Engineer: The target is small ribosomal subunit protein bS6 from Candidatus Acidulodesulfobacterales. The site mixes exposed rings with charged and polar groups, so a nanobody must cover greasy surface without burying charges unpaired.

Target: MTKGGILKNNIFSDINHNFPRKYETVIIINPDLDDSQYNQFIEKIKGIIVKENAEIISISDWGLRKLSYEIKKISKGRYVVIHFLAKSNVVAELERNLRNIEDCLRYQTVLFTNDLESSKEEAVNV

Starting nanobody: QVQLVESGGGLVQAGGSLRLSCAASGITVSKVDMGWYRQAPGKERELVAGIYANIDHTYYADSVKGRFTISRDNAKNTVYLQMNSLKPEDTAVYYCAAYEDGPDLKEYWGQGTQVTVSS

Co-folded model of the target and the binder:
Amino acid sequence: MTKGGILKNNIFSDINHNFPRKYETVIIINPDLDDSQYNQFIEKIKGIIVKENAEIISISDWGLRKLSYEIKKISKGRYVVIHFLAKSNVVAELERNLRNIEDCLRYQTVLFTNDLESSKEEAVNV
Amino acid sequence: QVQLVESGGGLVQAGGSLRLSCAASGITVSKVDMGWYRQAPGKERELVAGIYANIDHTYYADSVKGRFTISRDNAKNTVYLQMNSLKPEDTAVYYCAAYEDGPDLKEYWGQGTQVTVSS
């Protein structure tokens, strides 16, 4: 069991040394925004990412989609997926801003890792 | 035991070229993100270039864009930094780093190789 207790904080703290990592943020946006409001929302998000010296890889507009859990009358949201390179502190700043934007219904950021089925197959077992 | 060993540094005149190598063992370069850093005397270590596993994406600091190229040779388990049009301000110790995937974000460093660019 190699969880942080034995290896101390050398594994869990300052492990980044400012190396930009790949992140994916999925944002669910108020479906009722008009085009102008939507563009302003997107430019605000871009601005936050760039201001923190991060690099946007792609922004994908997935359009209106039903929310995966229709527990209530949560009907649809506009999905945007942003891939970006960033240092560890940028995610916190981005999510702080997203949390305070009323038209942002939901957000989730994950490390866009290399542990994918395709990468394992492509790496060829040695 | 993960080990990164840099080589290829040396003295070169301004405008010249060098190719740095980072030979890895104990880790597979195609499965991890890797970077080249440099540290000039009295300055903080700075990221120069990065190469990302599973995506043909590379990162370059503005100061080296168009002059430096990071690449990877999976058969030799080695990452390279081709440095062209070198300037005196590129003088530094260059370090290779590798980053393990996952929530731990564990990192490994080489011992560094000196690059000196004379004017």

Numbering is sequential along each chain, with no antibody scheme. What touches what?

Analyst: Every structure, gain, loss and tie here is a computational estimate, not a measurement. Binder D33, L47, Y52 and Y99 surround target F19. Framework Y37 and W109 meet target H17, while D101 and L105 in CDR3 engage target R21.

Engineer: Call the best design so far the parent. Is the binder variant D33F with L105D an upgrade?

Analyst: No, it's a predicted downgrade, with no reliable pose. In the parent, D33 touches target F19 and hydrogen-bonds to target N114, a bond phenylalanine cannot make. L105D also removes a leucine lying against target R21, so either replacement could be responsible.

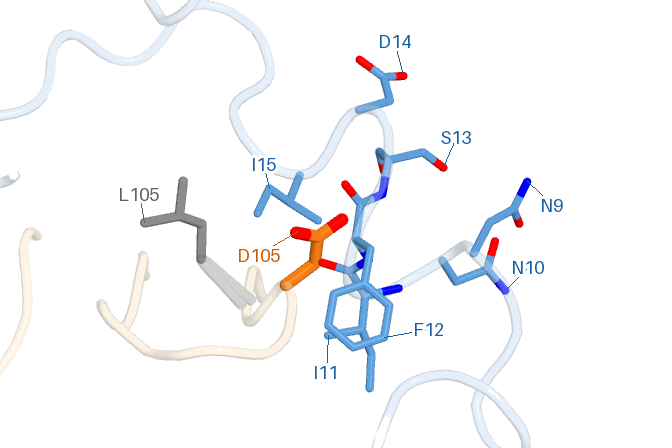
L105D on the parent's pose near target N9 to I15, with the old side chain gray, the new orange and the target blue. The close-ups each come from a single predicted structure, whose polar contacts are dashed; the text counts only contacts that most of the models share.

Engineer: Should I expect G50S with Y99F to boost binding?

Analyst: Yes, a boost is predicted, and this becomes the parent. In CDR2, S50 rests against target F19, which glycine only grazes, and F99 keeps tyrosine's contact with that ring. The pose shifts and binder H57 leaves target L85. A snugger enclosure of the ring may explain the pair's gain.

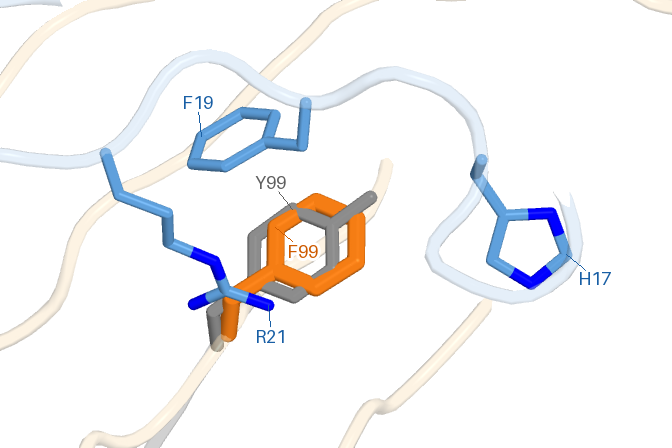
Y99F in the new pose, beside target H17, F19 and R21.

Engineer: True or false: M34Y with G35D binds less tightly than the parent.

Analyst: True, far less tightly in the prediction, and its placement is uncertain. Both original CDR1 residues only brush target F19. Added bulk or an unpaired charge might disturb that surface or the nanobody's fold.

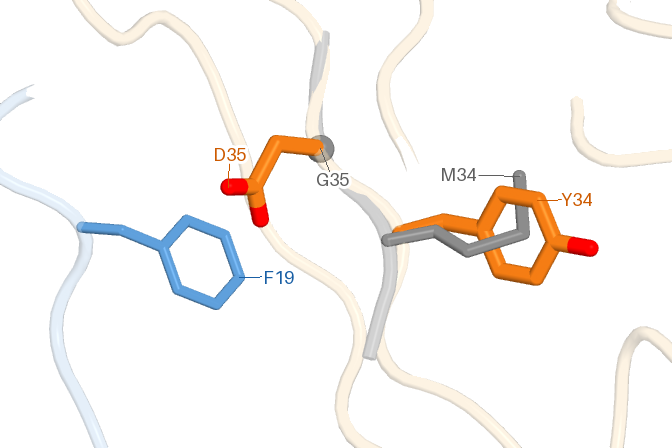
G35D and M34Y on the parent's pose, near target F19.

Engineer: Does D33N with S50R improve binding, or is it a liability?

Analyst: It's a large predicted liability, without a dependable pose. The parent's D33 forms a salt bridge with target K22, which asparagine cannot retain. Arginine may also crowd target F19 where serine fits.

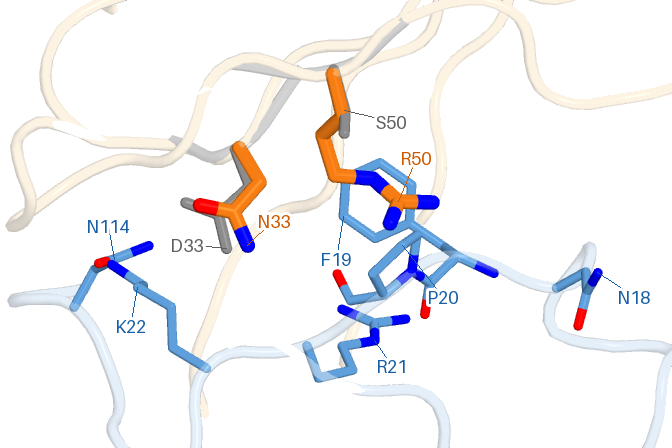
D33N and S50R on the parent's pose, near target F19, K22 and N114.

Engineer: Are K31L, D33Y and F99R together bad news?

Analyst: Yes, very bad news for predicted binding, and no pose is trustworthy. K31 hardly reaches target N114, but D33 and F99 both touch target F19. Losing the acid beside target K22 and trading a ring for a positive charge are plausible costs.

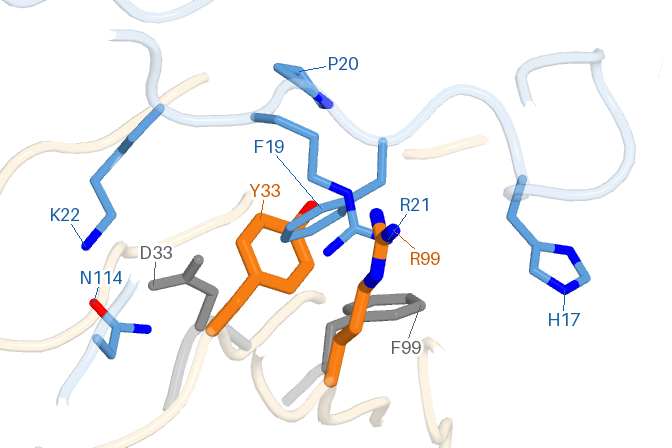
F99R and D33Y on the parent's pose, near target F19, R21 and K22.

Engineer: Explain what S50G, A53T, F99Y and K106N do together.

Analyst: They impair predicted binding. In a shifted pose, G50 loses most contact with target F19, while Y99 keeps it and adds target R21. Position 53 trades a backbone hydrogen bond to target K22 for contact with target N114, and 106 stays uninvolved. Undoing the earlier beneficial pair may be the cost.

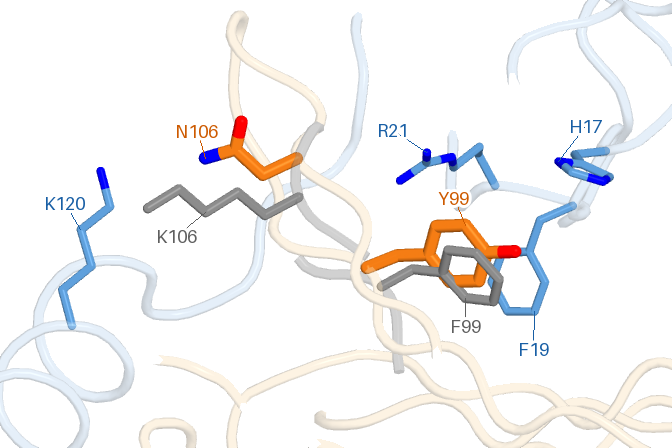
F99Y and K106N with target H17, F19, R21 and K120.

Engineer: Is G26A with Y52S and H57R an upgrade?

Analyst: No, it's a steep computed downgrade, with no credible pose. Y52 touches target F19, P20, K22 and L85 and hydrogen-bonds to that proline's backbone, a span serine cannot cover. H57's hydrogen bond to target E55 is also at risk, while G26 has no steady contact.

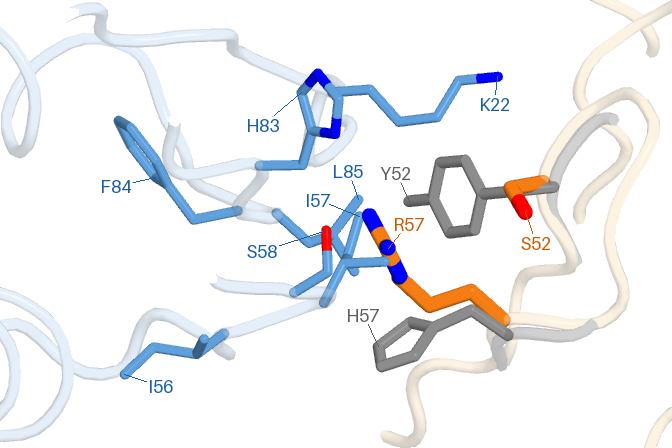
Y52S and H57R on the parent's pose, near target K22, I57 and L85.

Engineer: Should I expect a boost from S50T, N54V and Y59F?

Analyst: No, expect a sharp decline, with the pose unresolved. Valine cannot reproduce N54's hydrogen bond to target N114. Threonine adds bulk beside target F19, and Y59, against target P20 and L85, loses its hydroxyl. Their effects cannot be separated.

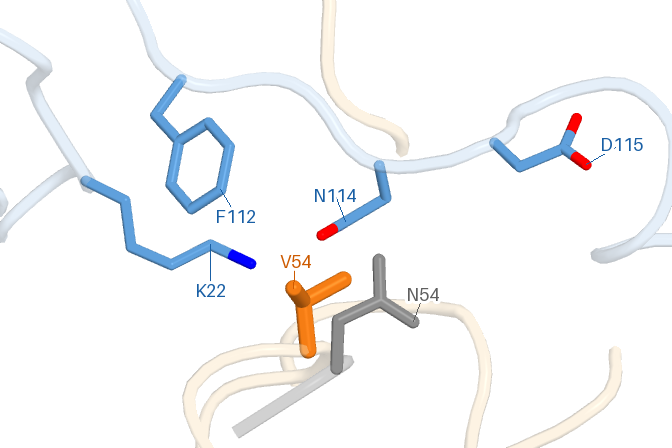
N54V on the parent's pose, near target K22, F112 and N114.

Engineer: True or false: G102T weakens binding.

Analyst: False; modelled binding is roughly equal, so the parent stays. Neither glycine nor threonine makes steady target contact here. Binder N54 loses its hydrogen bond to target N114 at no evident cost.

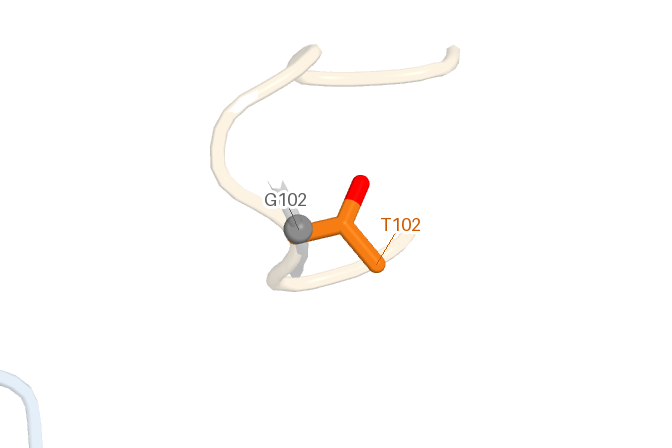
G102T in the new pose, with no target residue close enough to draw.

Engineer: Does G102T combined with P103R and E107S help, or is it a liability?

Analyst: It improves predicted binding, and all three carry forward. The pose shifts, and previously unengaged positions 102 and 103 make backbone hydrogen bonds to target R21. Binder D101 gains a salt bridge with target K22, and L105 settles against target F19 and R21. Position 107 still skims target H17. Since G102T alone is neutral, the other replacements probably help reposition CDR3.

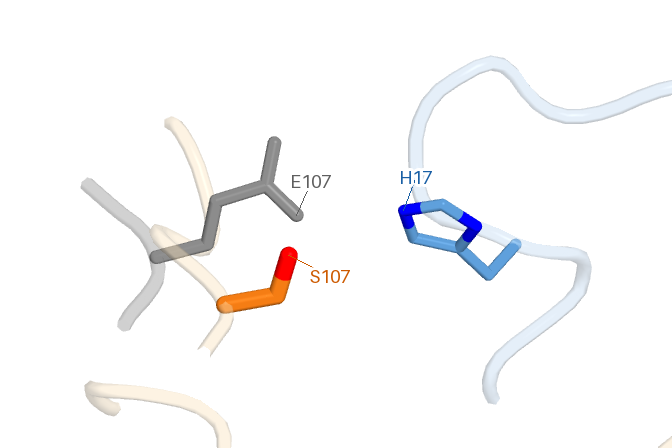
E107S beside target H17.

Engineer: Is S50Q with L105E and S107Y bad news?

Analyst: Yes, predicted binding falls steeply. E105 forms a salt bridge with target R21, and Y107 reaches target I15, H17 and F19. But in the shifted pose, positions 33, 50 and 105 lose their hold on target F19, and binder Y37 leaves target H17. The new contacts apparently cannot replace these central ones.

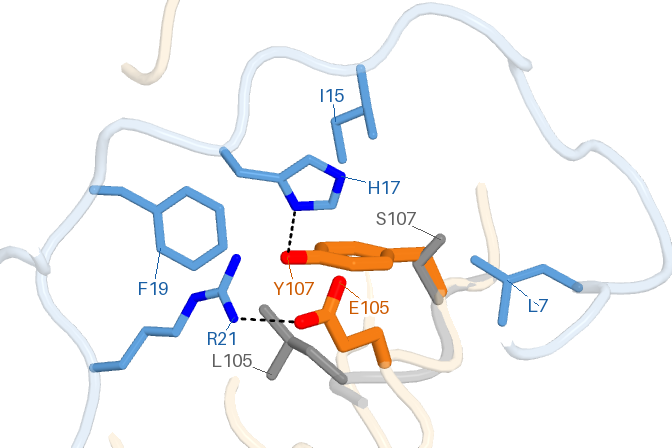
L105E and S107Y in the new pose, with target I15, H17, F19 and R21.

Engineer: Explain what T58Y does.

Analyst: It leaves predicted binding about unchanged and is not kept. Either side chain only grazes the target, near its E55. Binder Y59 gains a hydrogen bond to target K87 while D33 loses its salt bridge, so gains and losses may cancel.

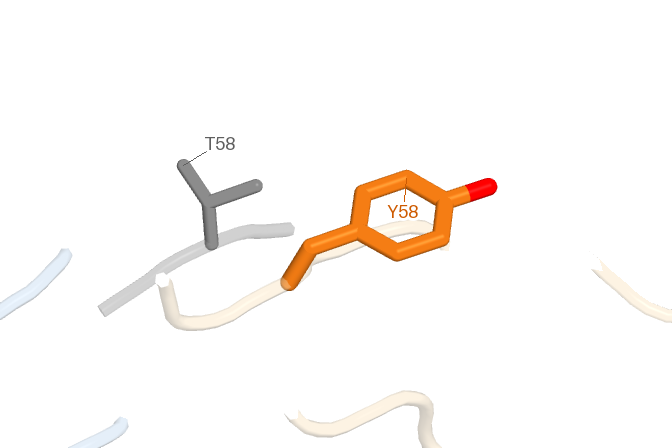
T58Y, with no target residue near enough to show.

Engineer: Are D33P, G35Y, Y52R and L105T an upgrade?

Analyst: No, they're a major predicted downgrade, with no convincing pose. All four original residues border target F19, G35 only marginally. The variant removes an acid and introduces arginine near target K22, so charge repulsion may compound lost packing.

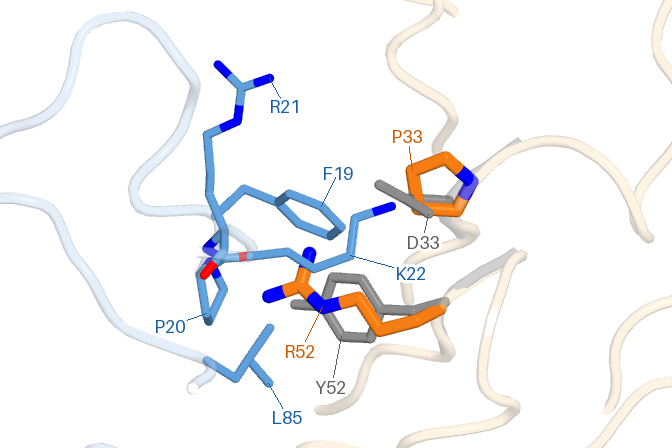
Y52R and D33P on the parent's pose, near target F19, P20, K22 and L85.

Engineer: Should I expect S50I with N54A to boost binding?

Analyst: No, expect a decline. I50 still touches target F19, but alanine loses the hydrogen bond to target N114. The pose shifts, separating binder D33, L47 and Y59 from target F19, P20 and L85, respectively. Isoleucine may be too bulky here.

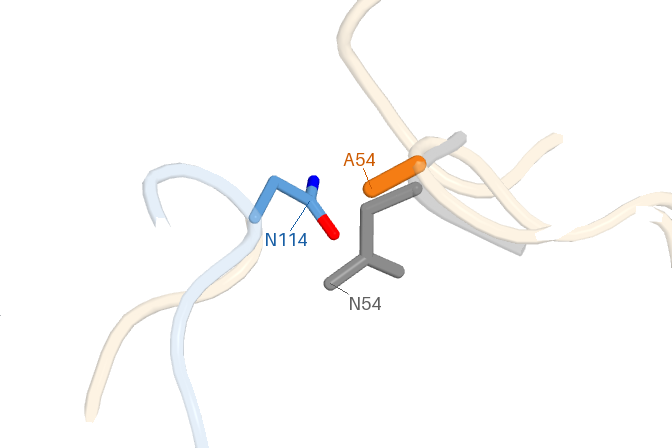
N54A in the new pose, beside target N114.

Engineer: True or false: L105H binds less tightly than the parent.

Analyst: False; it is predicted to bind more tightly and becomes the parent. Like leucine, histidine touches target F19 and R21, though the pose shifts. The contacts alone don't explain the gain, but a flat, polar ring may suit aromatic and charged neighbours.

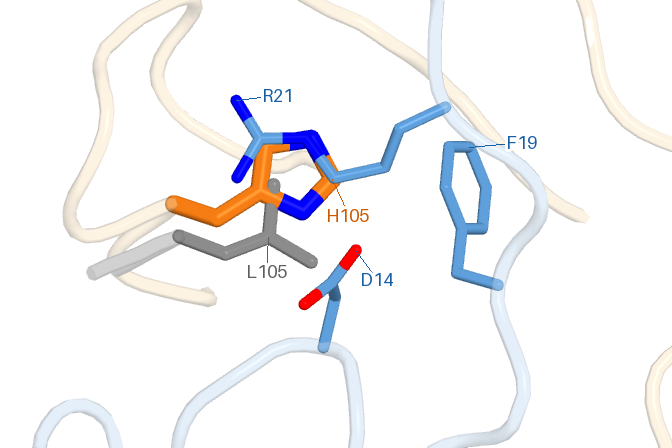
L105H in the new pose, with target D14, F19 and R21.

Engineer: Does R103P with H105F improve binding, or is it a liability?

Analyst: It's a computed liability. Position 103 keeps its backbone hydrogen bond to target R21, F105 retains histidine's partners and adds target H17, and binder D101 gains a hydrogen bond to target N114. These contacts leave the decline unexplained.

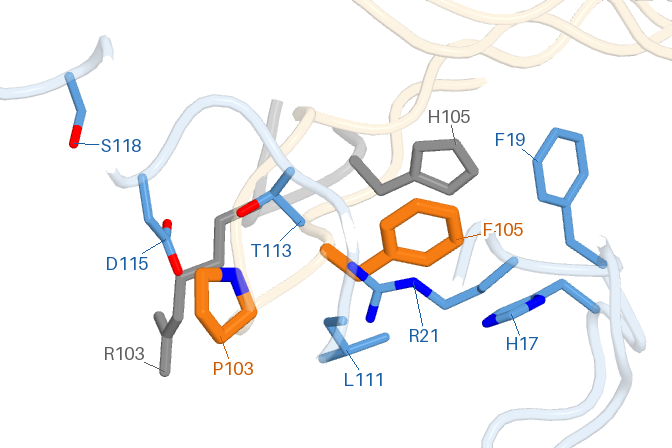
H105F and R103P with target H17, F19, R21 and L111.

Engineer: Are K31R, V32Y, A53T and I55V bad news?

Analyst: No, they're good news for predicted binding, and all are kept. V55 retains isoleucine's contact with target K22 and adds target I57 and F112. Position 53 keeps its backbone hydrogen bond, R31 just brushes target N114, and 32 remains unengaged. Wider hydrophobic contact may help, though no replacement is tested alone.

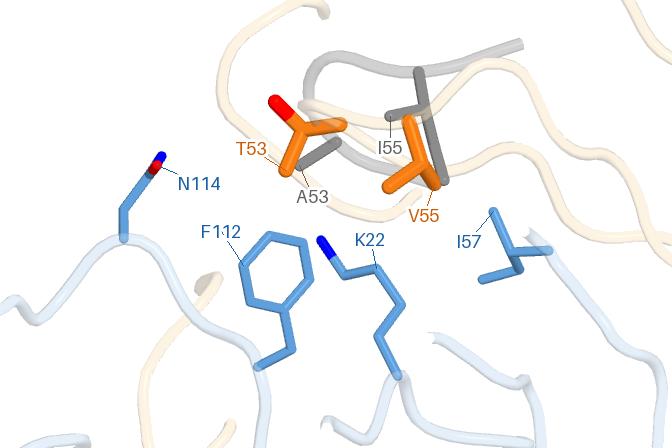
I55V and A53T with target K22, I57, F112 and N114.

Engineer: Explain what N54E with T102S does.

Analyst: It impairs predicted binding. Both positions keep their hydrogen bonds, to target N114 and R21 respectively, and add packing against target N114 and D115. Binder H57 loses target L85, which may contribute, but the cause is unclear.

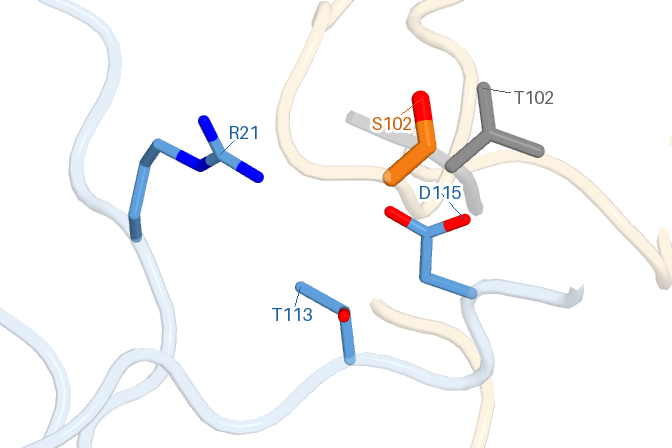
T102S with target R21, T113 and D115.

Engineer: Which design is best overall?

Analyst: The one carrying K31R, V32Y, G50S, A53T, I55V, Y99F, G102T, P103R, L105H and E107S. It is predicted to bind far better than the start, with a confidently modelled interface.

Final nanobody: QVQLVESGGGLVQAGGSLRLSCAASGITVSRYDMGWYRQAPGKERELVASIYTNVDHTYYADSVKGRFTISRDNAKNTVYLQMNSLKPEDTAVYYCAAFEDTRDHKSYWGQGTQVTVSS

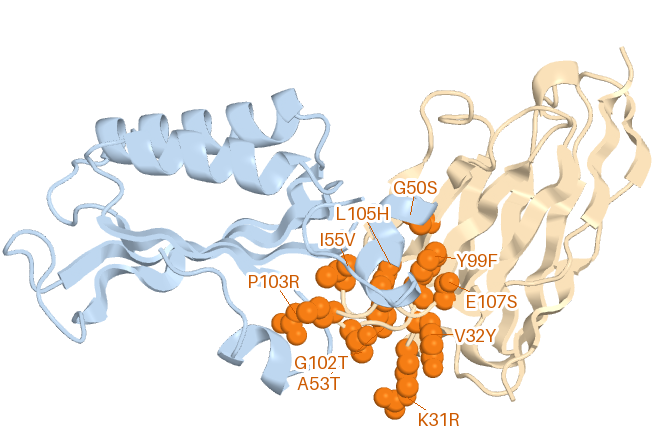
The final complex, with the target pale blue, the binder pale orange and side chains that differ from the start as orange spheres.

Engineer: What does this target want from a binder?

Analyst: The predictions favor enclosing target F19 with binder L47, Y52, F99, H105 and a small serine at 50, while Y37 and W109 hold target H17. They favor acids at 33 and 101 beside target K22, and CDR3 backbone bonding to target R21. Binder V55, H57 and Y59 cover the hydrophobic patch of target I57, L85 and F112, while neutral N54 hydrogen-bonds to target N114.

They disfavor larger residues at 35 or 50, losing the acid at 33 or the rings at 52 and 99, and placing an acid at 105. Those warnings come from combined replacements, so individual blame is uncertain; only L105H shows a predicted gain alone.